# Minibinder variants against a Paraburkholderia YhcG N-terminal domain-containing protein

The target was the YhcG N-terminal domain-containing protein from Paraburkholderia.

Target sequence: MTDLLPNSPDYALWLTSLKLRVEQARQRAALSVNRELIGLYWQIGHDILERQERQGWGAKVIDRLASDLKAAFPDMRSFSPRNLKYMRAFAEA

Starting minibinder: NLTKKEIKKNFLEQLKARKKAGVLSEQVQRLLDAVEKIDKEDDDDDDEDDEVVFQLFYYLIYDPNQ

All structures and changes in binding described here were computed by a predictive model, not measured.

## Helices 2 and 3 around target Y86 and F90

The first variant introduced L31A/I38A/Y62H into the starting binder. On helix 2, L31 had rested against target A89 and F90, and I38 against target K85 and Y86, while Y62 on helix 3 grazed target Q24. The variant ranked lower and could not be placed on the target with confidence. Shortening two hydrophobic side chains to alanine probably removed packing that seated helix 2, although the mutations were not tested separately.

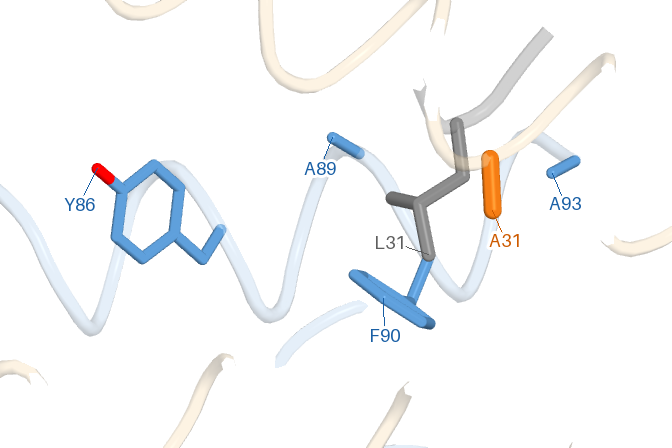
Binder L31A beside target Y86, A89, F90 and A93, with the old side chain gray, the new one orange and target residues blue. Only one of the repeated predictions is pictured each time, with dashes for its possible hydrogen bonds; some don't hold up in repeat predictions, and the text doesn't count them.

Q29S/V53L/Y59H was also made in the starting binder. Q29 on helix 2 had no persistent contact, whereas on helix 3, V53 touched target Y86 and Y59 lay against target I38 and F90. Predicted affinity was higher, and this variant became the template for further mutations. L53 and H59 kept their predecessors' partners. Elsewhere, binder D43 and E48 gained contacts with target R82, binder K8 came close to that like charge, and binder Q27 lost a hydrogen bond to the backbone of target A93. Leucine may have covered the Y86 ring better than valine, but no single mutation could be credited.

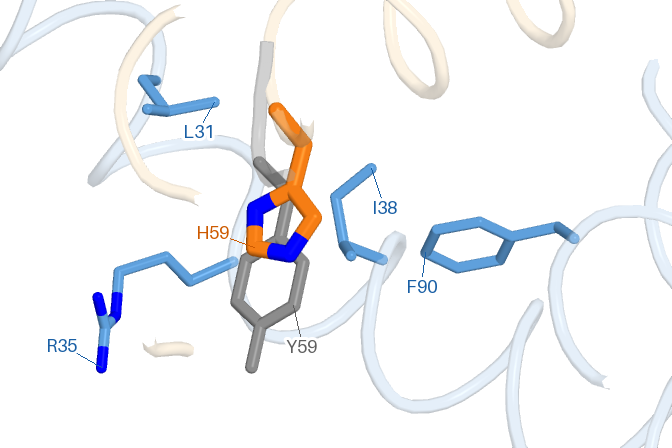
Binder Y59H with target L31, R35, I38 and F90.

I38R/D43S/E48M altered binder helix 2 and the acidic loop after it. I38 had contacted target K85 and Y86, while target R82 made a hydrogen bond with the D43 backbone and a salt bridge with E48. The predicted loss was large, and no reliable binding arrangement emerged. Adding arginine and removing acidic groups near the positively charged target R82 and K85 plausibly disrupted both charge pairing and hydrophobic packing.

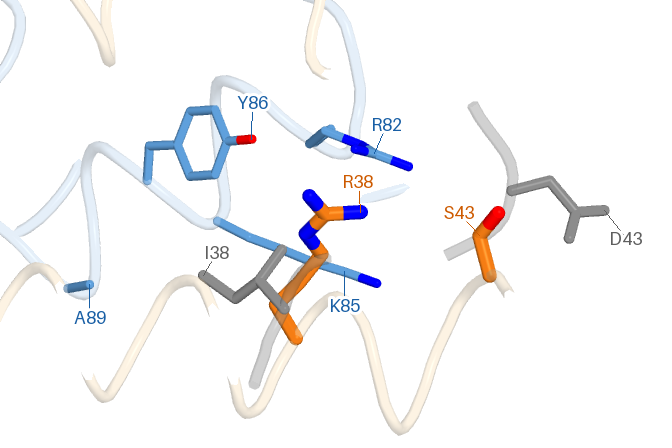
Binder I38R and D43S, superimposed on the template's pose, with target R82, K85, Y86 and A89.

I38F/L53K replaced two binder residues that leaned on target Y86. The modelled interaction got weaker. Both new side chains still reached Y86, and F38 retained target K85. Binder K8 lost its hydrogen bond to Y86, while new contacts appeared with target Q27 and L31. The bulkier ring may have shifted the binder, or lysine's charge may have been poorly accommodated where leucine had packed.

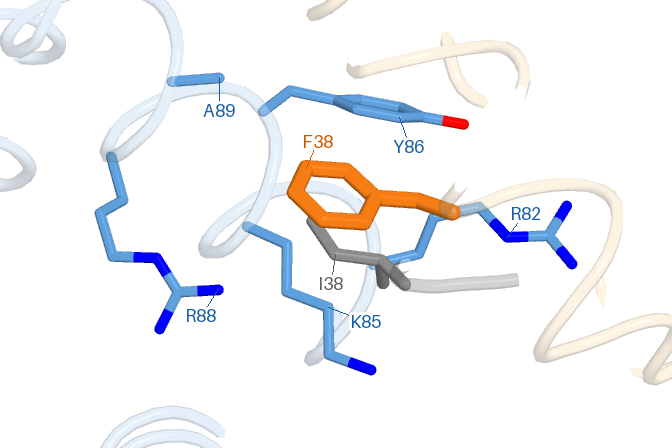
Binder I38F among target R82, K85, Y86, R88 and A89.

Q27L/A34Q/E51K changed peripheral binder positions. On helix 2, Q27 and A34 only brushed target A93 and A89, respectively, and E51 on helix 3 had no regular partner. This variant ranked lower than the template. Q34 now packed against A89, L27 remained marginal and K51 stayed unengaged, while binder D43 lost its backbone hydrogen bond to target R82. The local contacts did not clearly explain the result, though the charge reversal at position 51 could have reduced attraction to the target's basic surface.

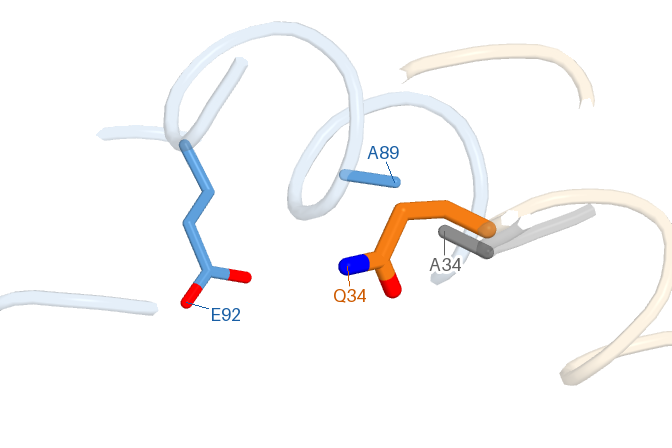
Binder A34Q next to target A89 and E92.

## The acidic loop and the surface near target R82

In K8Q/D49N, the mutations fell on binder helix 1 and the acidic loop. K8 had hydrogen-bonded to target Y86 near the like-charged target R82, and D49 had lain against target R77 with a backbone hydrogen bond to target N83. The result was a predicted loss. Q8 made only glancing contact with target L31, N49 moved onto R82 and Y86, and binder D43 and E48 lost contacts with R82. Any relief of charge repulsion was apparently outweighed by the lost hydrogen bonds or the rearranged loop.

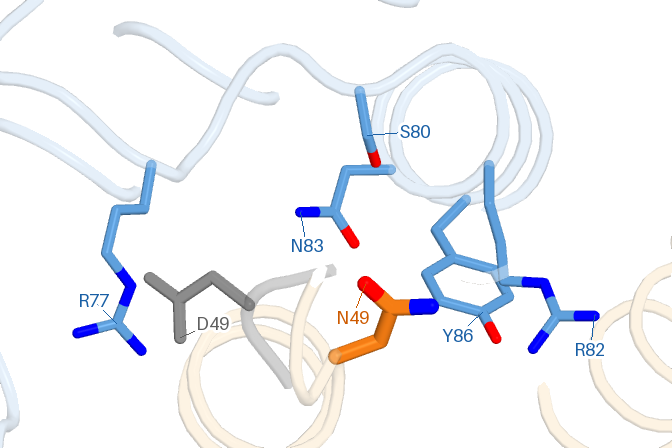
Binder D49N with target R77, S80, R82, N83 and Y86.

L31F/D44E enlarged binder L31, which sat on target A89 and F90, and loop residue D44, which skimmed target R82. Predicted affinity was essentially unchanged, so the template was retained. Both replacements kept the same contacts, while binder Q27 settled against target A93 and binder D49 gained a backbone-to-backbone hydrogen bond with target R77. The A89 and F90 patch seemed to have room for an aromatic ring, without an evident benefit in this combination.

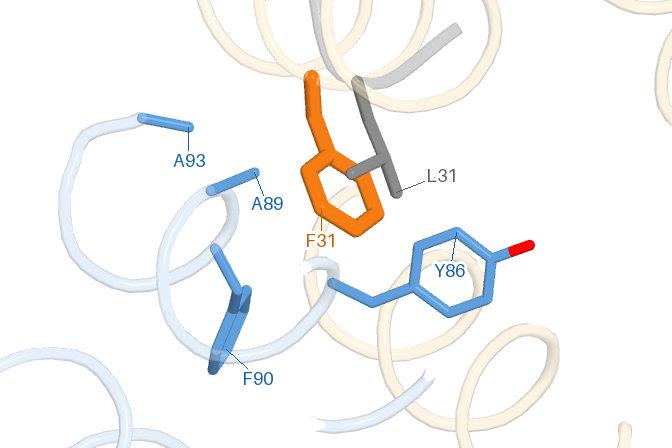
Binder L31F beside target Y86, A89, F90 and A93.

K8A/I38L/D39V changed binder residues surrounding target Y86. K8 and the helix 2 residue D39 had hydrogen-bonded to it, D39 also formed a salt bridge with target R82, and I38 packed against Y86 and target K85. The variant ranked far lower. L38 kept its partners and V39 touched Y86, but A8 disengaged, the polar bonds from positions 8 and 39 disappeared, and the loop lost contacts with R82. This suggested that hydrophobic contact could not replace the polar network, although the altered branching at position 38 may also have mattered.

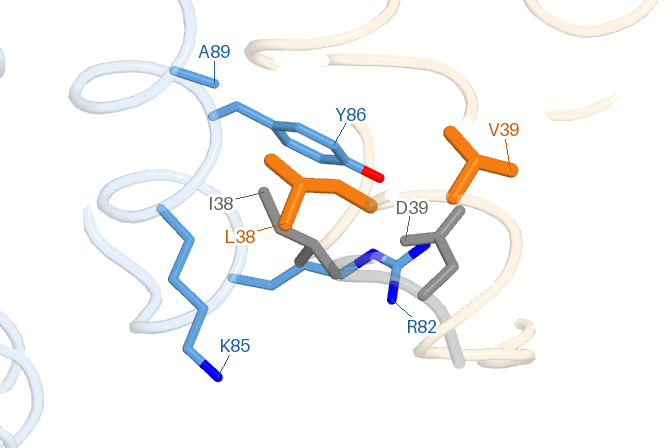
Binder I38L and D39V with target R82, K85, Y86 and A89.

## The C-terminal tail and the helical contacts with target Y86

L53E/Q66F combined mutations at binder L53, which contacted target Y86, and terminal Q66, which packed against and hydrogen-bonded to target R35. Predicted affinity was lower. F66 reached target I38, G39, W42 and F90, and E53 stayed on Y86, but binder K8 and D43 lost their hydrogen bonds to the target. As with lysine earlier, a charge at position 53 may have been costly, and the added packing in the tail did not rescue the variant.

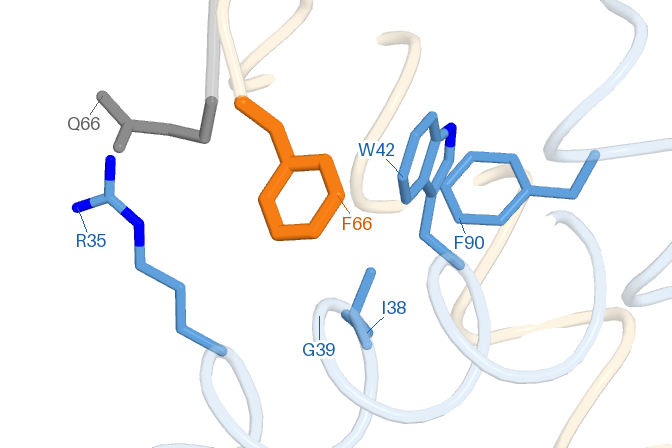
Binder Q66F with target R35, I38, G39, W42 and F90.

V35L/D49V/D63E spanned the binder's helix 2, loop and tail. V35 had touched target Y86, D49 had engaged target R77 and N83, and D63 had formed a salt bridge with target R35. The modelled interaction became much weaker, leaving the binder's placement too uncertain to assign contacts. Together with the earlier D49N variant, this was consistent with a need for aspartate at position 49, although neither variant isolated it. Crowding of Y86 by the larger L35 was another possibility.

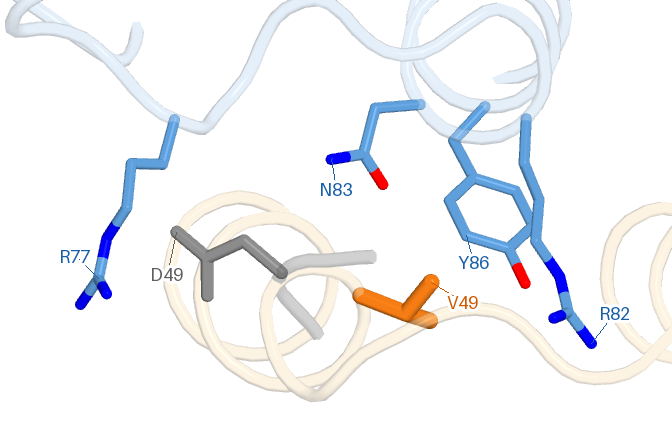
Binder D49V near target R77, R82, N83 and Y86.

## Loop positions 42 and 48 and the flanking helices

D42Y/Q55M replaced two polar binder residues. In the loop, D42 had made a salt bridge with target K85 and a backbone hydrogen bond to target R82. On helix 3, Q55 had hydrogen-bonded to target N34. The pair gave a predicted gain and was carried into the template. Y42 lay against target P81, R82 and K85 and hydrogen-bonded to K85, while M55 contacted target N34, L37 and Y41. Both probably buried more surface, tyrosine along the carbon portions of the basic side chains and methionine in a largely hydrophobic patch, but their contributions could not be separated.

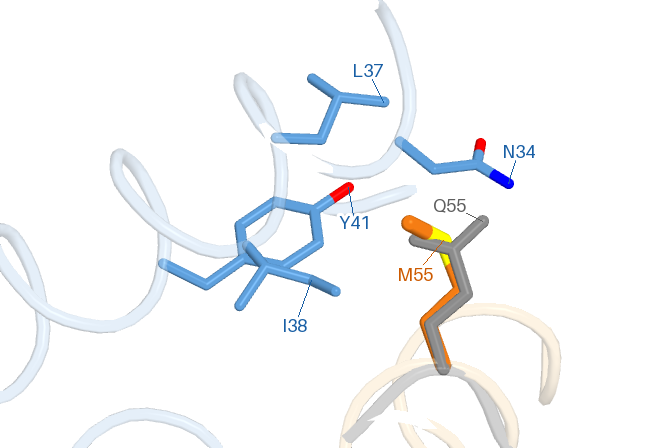
Binder Q55M with target N34, L37, I38 and Y41.

L31F/E48N/I61L was made in this template. Binder L31 still rested on target A89 and F90, E48 hydrogen-bonded to target S80 and touched target R82, and I61 on helix 3 had no lasting contact. The variant ranked higher and became the template. N48 kept glutamate's contacts and added a hydrogen bond to target N83. F31 occupied the same patch as leucine, and L61 remained unengaged. Because L31F had been part of a neutral variant earlier, the shorter amide at position 48 was a plausible, though unproven, source of the gain.

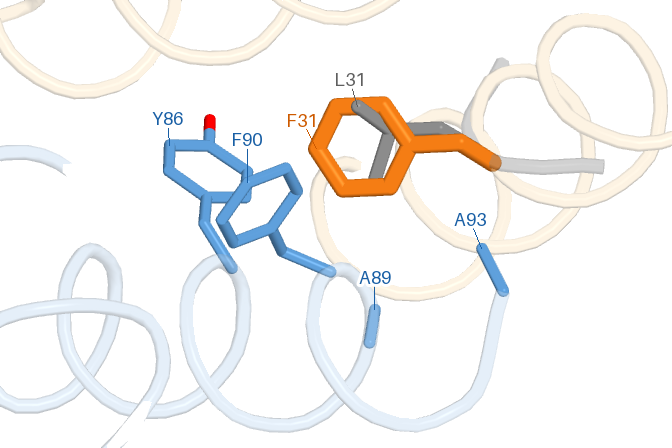
Binder L31F with target Y86, A89, F90 and A93.

N10I/Y42D/N48E restored two starting loop residues and changed binder N10, a helix 1 position without steady contacts. Y42 had engaged target R82 and K85, and N48 had engaged target S80, R82 and N83. Predicted affinity fell. D42 and E48 formed salt bridges with target R82 and R77, respectively, but the hydrogen bonds from N48 were gone, as was a salt bridge between binder E41 and K85. Since I10 stayed off the target, the likely explanation was that aromatic packing and well-placed hydrogen bonds suited these loop positions better than extra negative charge.

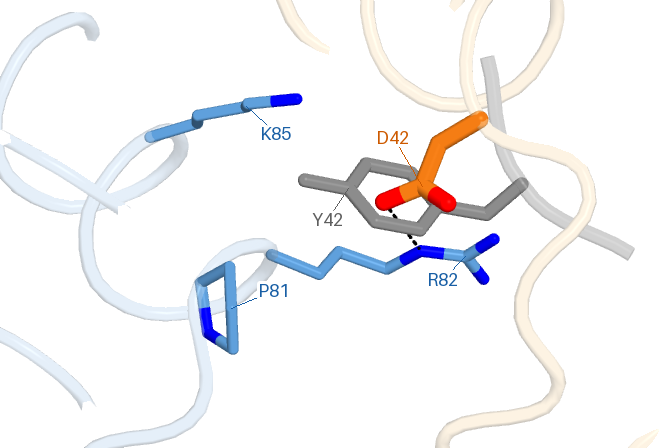
Binder Y42D beside target P81, R82 and K85.

F31L/L60W changed two binder residues that touched target F90, with F31 also contacting target A89. The modelled interaction got weaker. L31 kept both partners, and W60 on helix 3 extended from F90 to target A93, where binder R30 gained contact and binder Q27 lost it. Tryptophan may have been too bulky, or phenylalanine may have fitted better at position 31 in this template. The contacts did not distinguish these explanations.

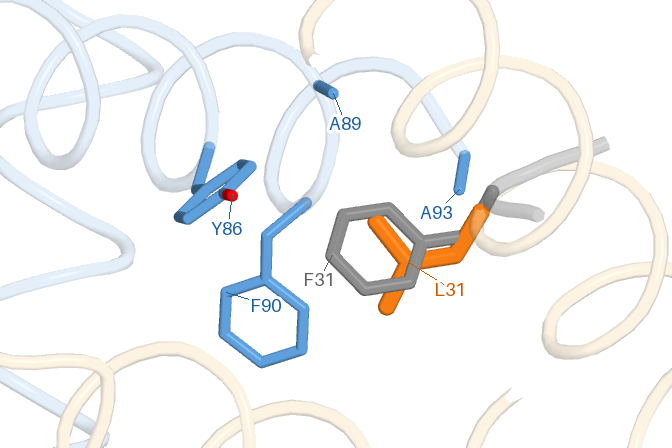
Binder F31L with target Y86, A89, F90 and A93.

E41Q/Y42W altered the junction of binder helix 2 and the loop. E41 had formed a salt bridge with target K85, and Y42 had hydrogen-bonded to K85 while packing against it and target R82. The variant ranked about level with the template and was not adopted. Q41 hydrogen-bonded to K85, and W42 covered target P81, R82 and K85 without tyrosine's hydrogen bond. Either large aromatic residue therefore seemed acceptable at position 42, unless the two mutations had offsetting effects.

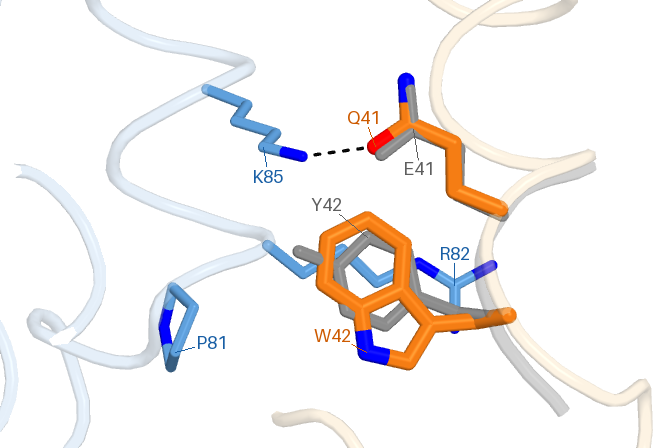
Binder Y42W and E41Q with target P81, R82 and K85.

Q27N/L53M/M55G changed binder Q27, which lay on target A93, L53, which touched target Y86, and M55, which contacted target N34, L37 and I38. A predicted loss followed. M53 still reached Y86, but N27 only grazed A93, and G55 scarcely met target L31 and I38. Glycine was the likeliest cause, since it removed side-chain packing and tends to destabilize helices, although the other mutations may have contributed.

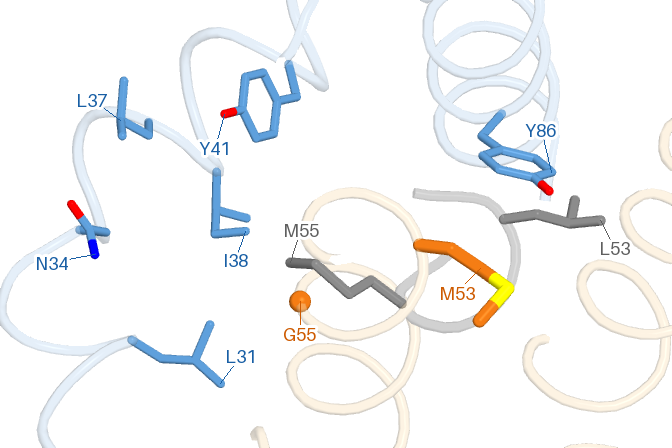
Binder M55G and L53M with target L31, N34, L37, I38, Y41 and Y86.

## The interface as a whole

The best design carried Q29S/L31F/D42Y/E48N/V53L/Q55M/Y59H/I61L. It ranked far higher than the starting binder, and its interface was predicted with confidence.

Final sequence: NLTKKEIKKNFLEQLKARKKAGVLSEQVSRFLDAVEKIDKEYDDDDDNDDEVLFMLFYHLLYDPNQ

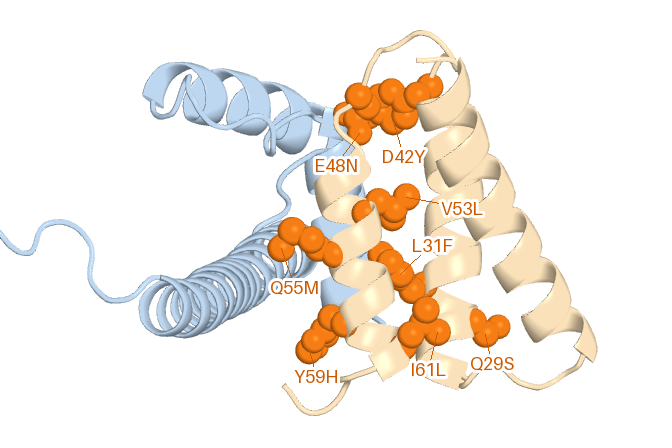
The final complex, with the target pale blue, the binder pale orange and side chains that differ from the start shown as orange spheres.

The predictions favored a hydrophobic face over target Y86, A89 and F90, supplied by binder F31, V35 and I38 on helix 2 and L53, L56 and L60 on helix 3. Binder V52, M55 and H59 extended this face across target L37, I38 and Y41, with a long nonpolar side chain apparently suiting position 55. Around target R82, the preferred binder combined an acidic D39, an aromatic residue at 42, a short amide at 48 for target S80 and N83, and aspartate at 49. It also kept the hydrogen bond from binder K8 to target Y86.

The predictions disfavored variants that replaced binder I38 or D49, put a charge at 53, removed the polar groups at 8 and 39, cut 31 or 55 down to alanine or glycine, or placed tryptophan at 60. Because mutations were always combined, these preferences for individual positions remained inferences. Overall, the highest-ranked designs paired close hydrophobic packing with a polar network around target R82, N83 and Y86, and added bulk or new salt bridges did not ensure a predicted gain.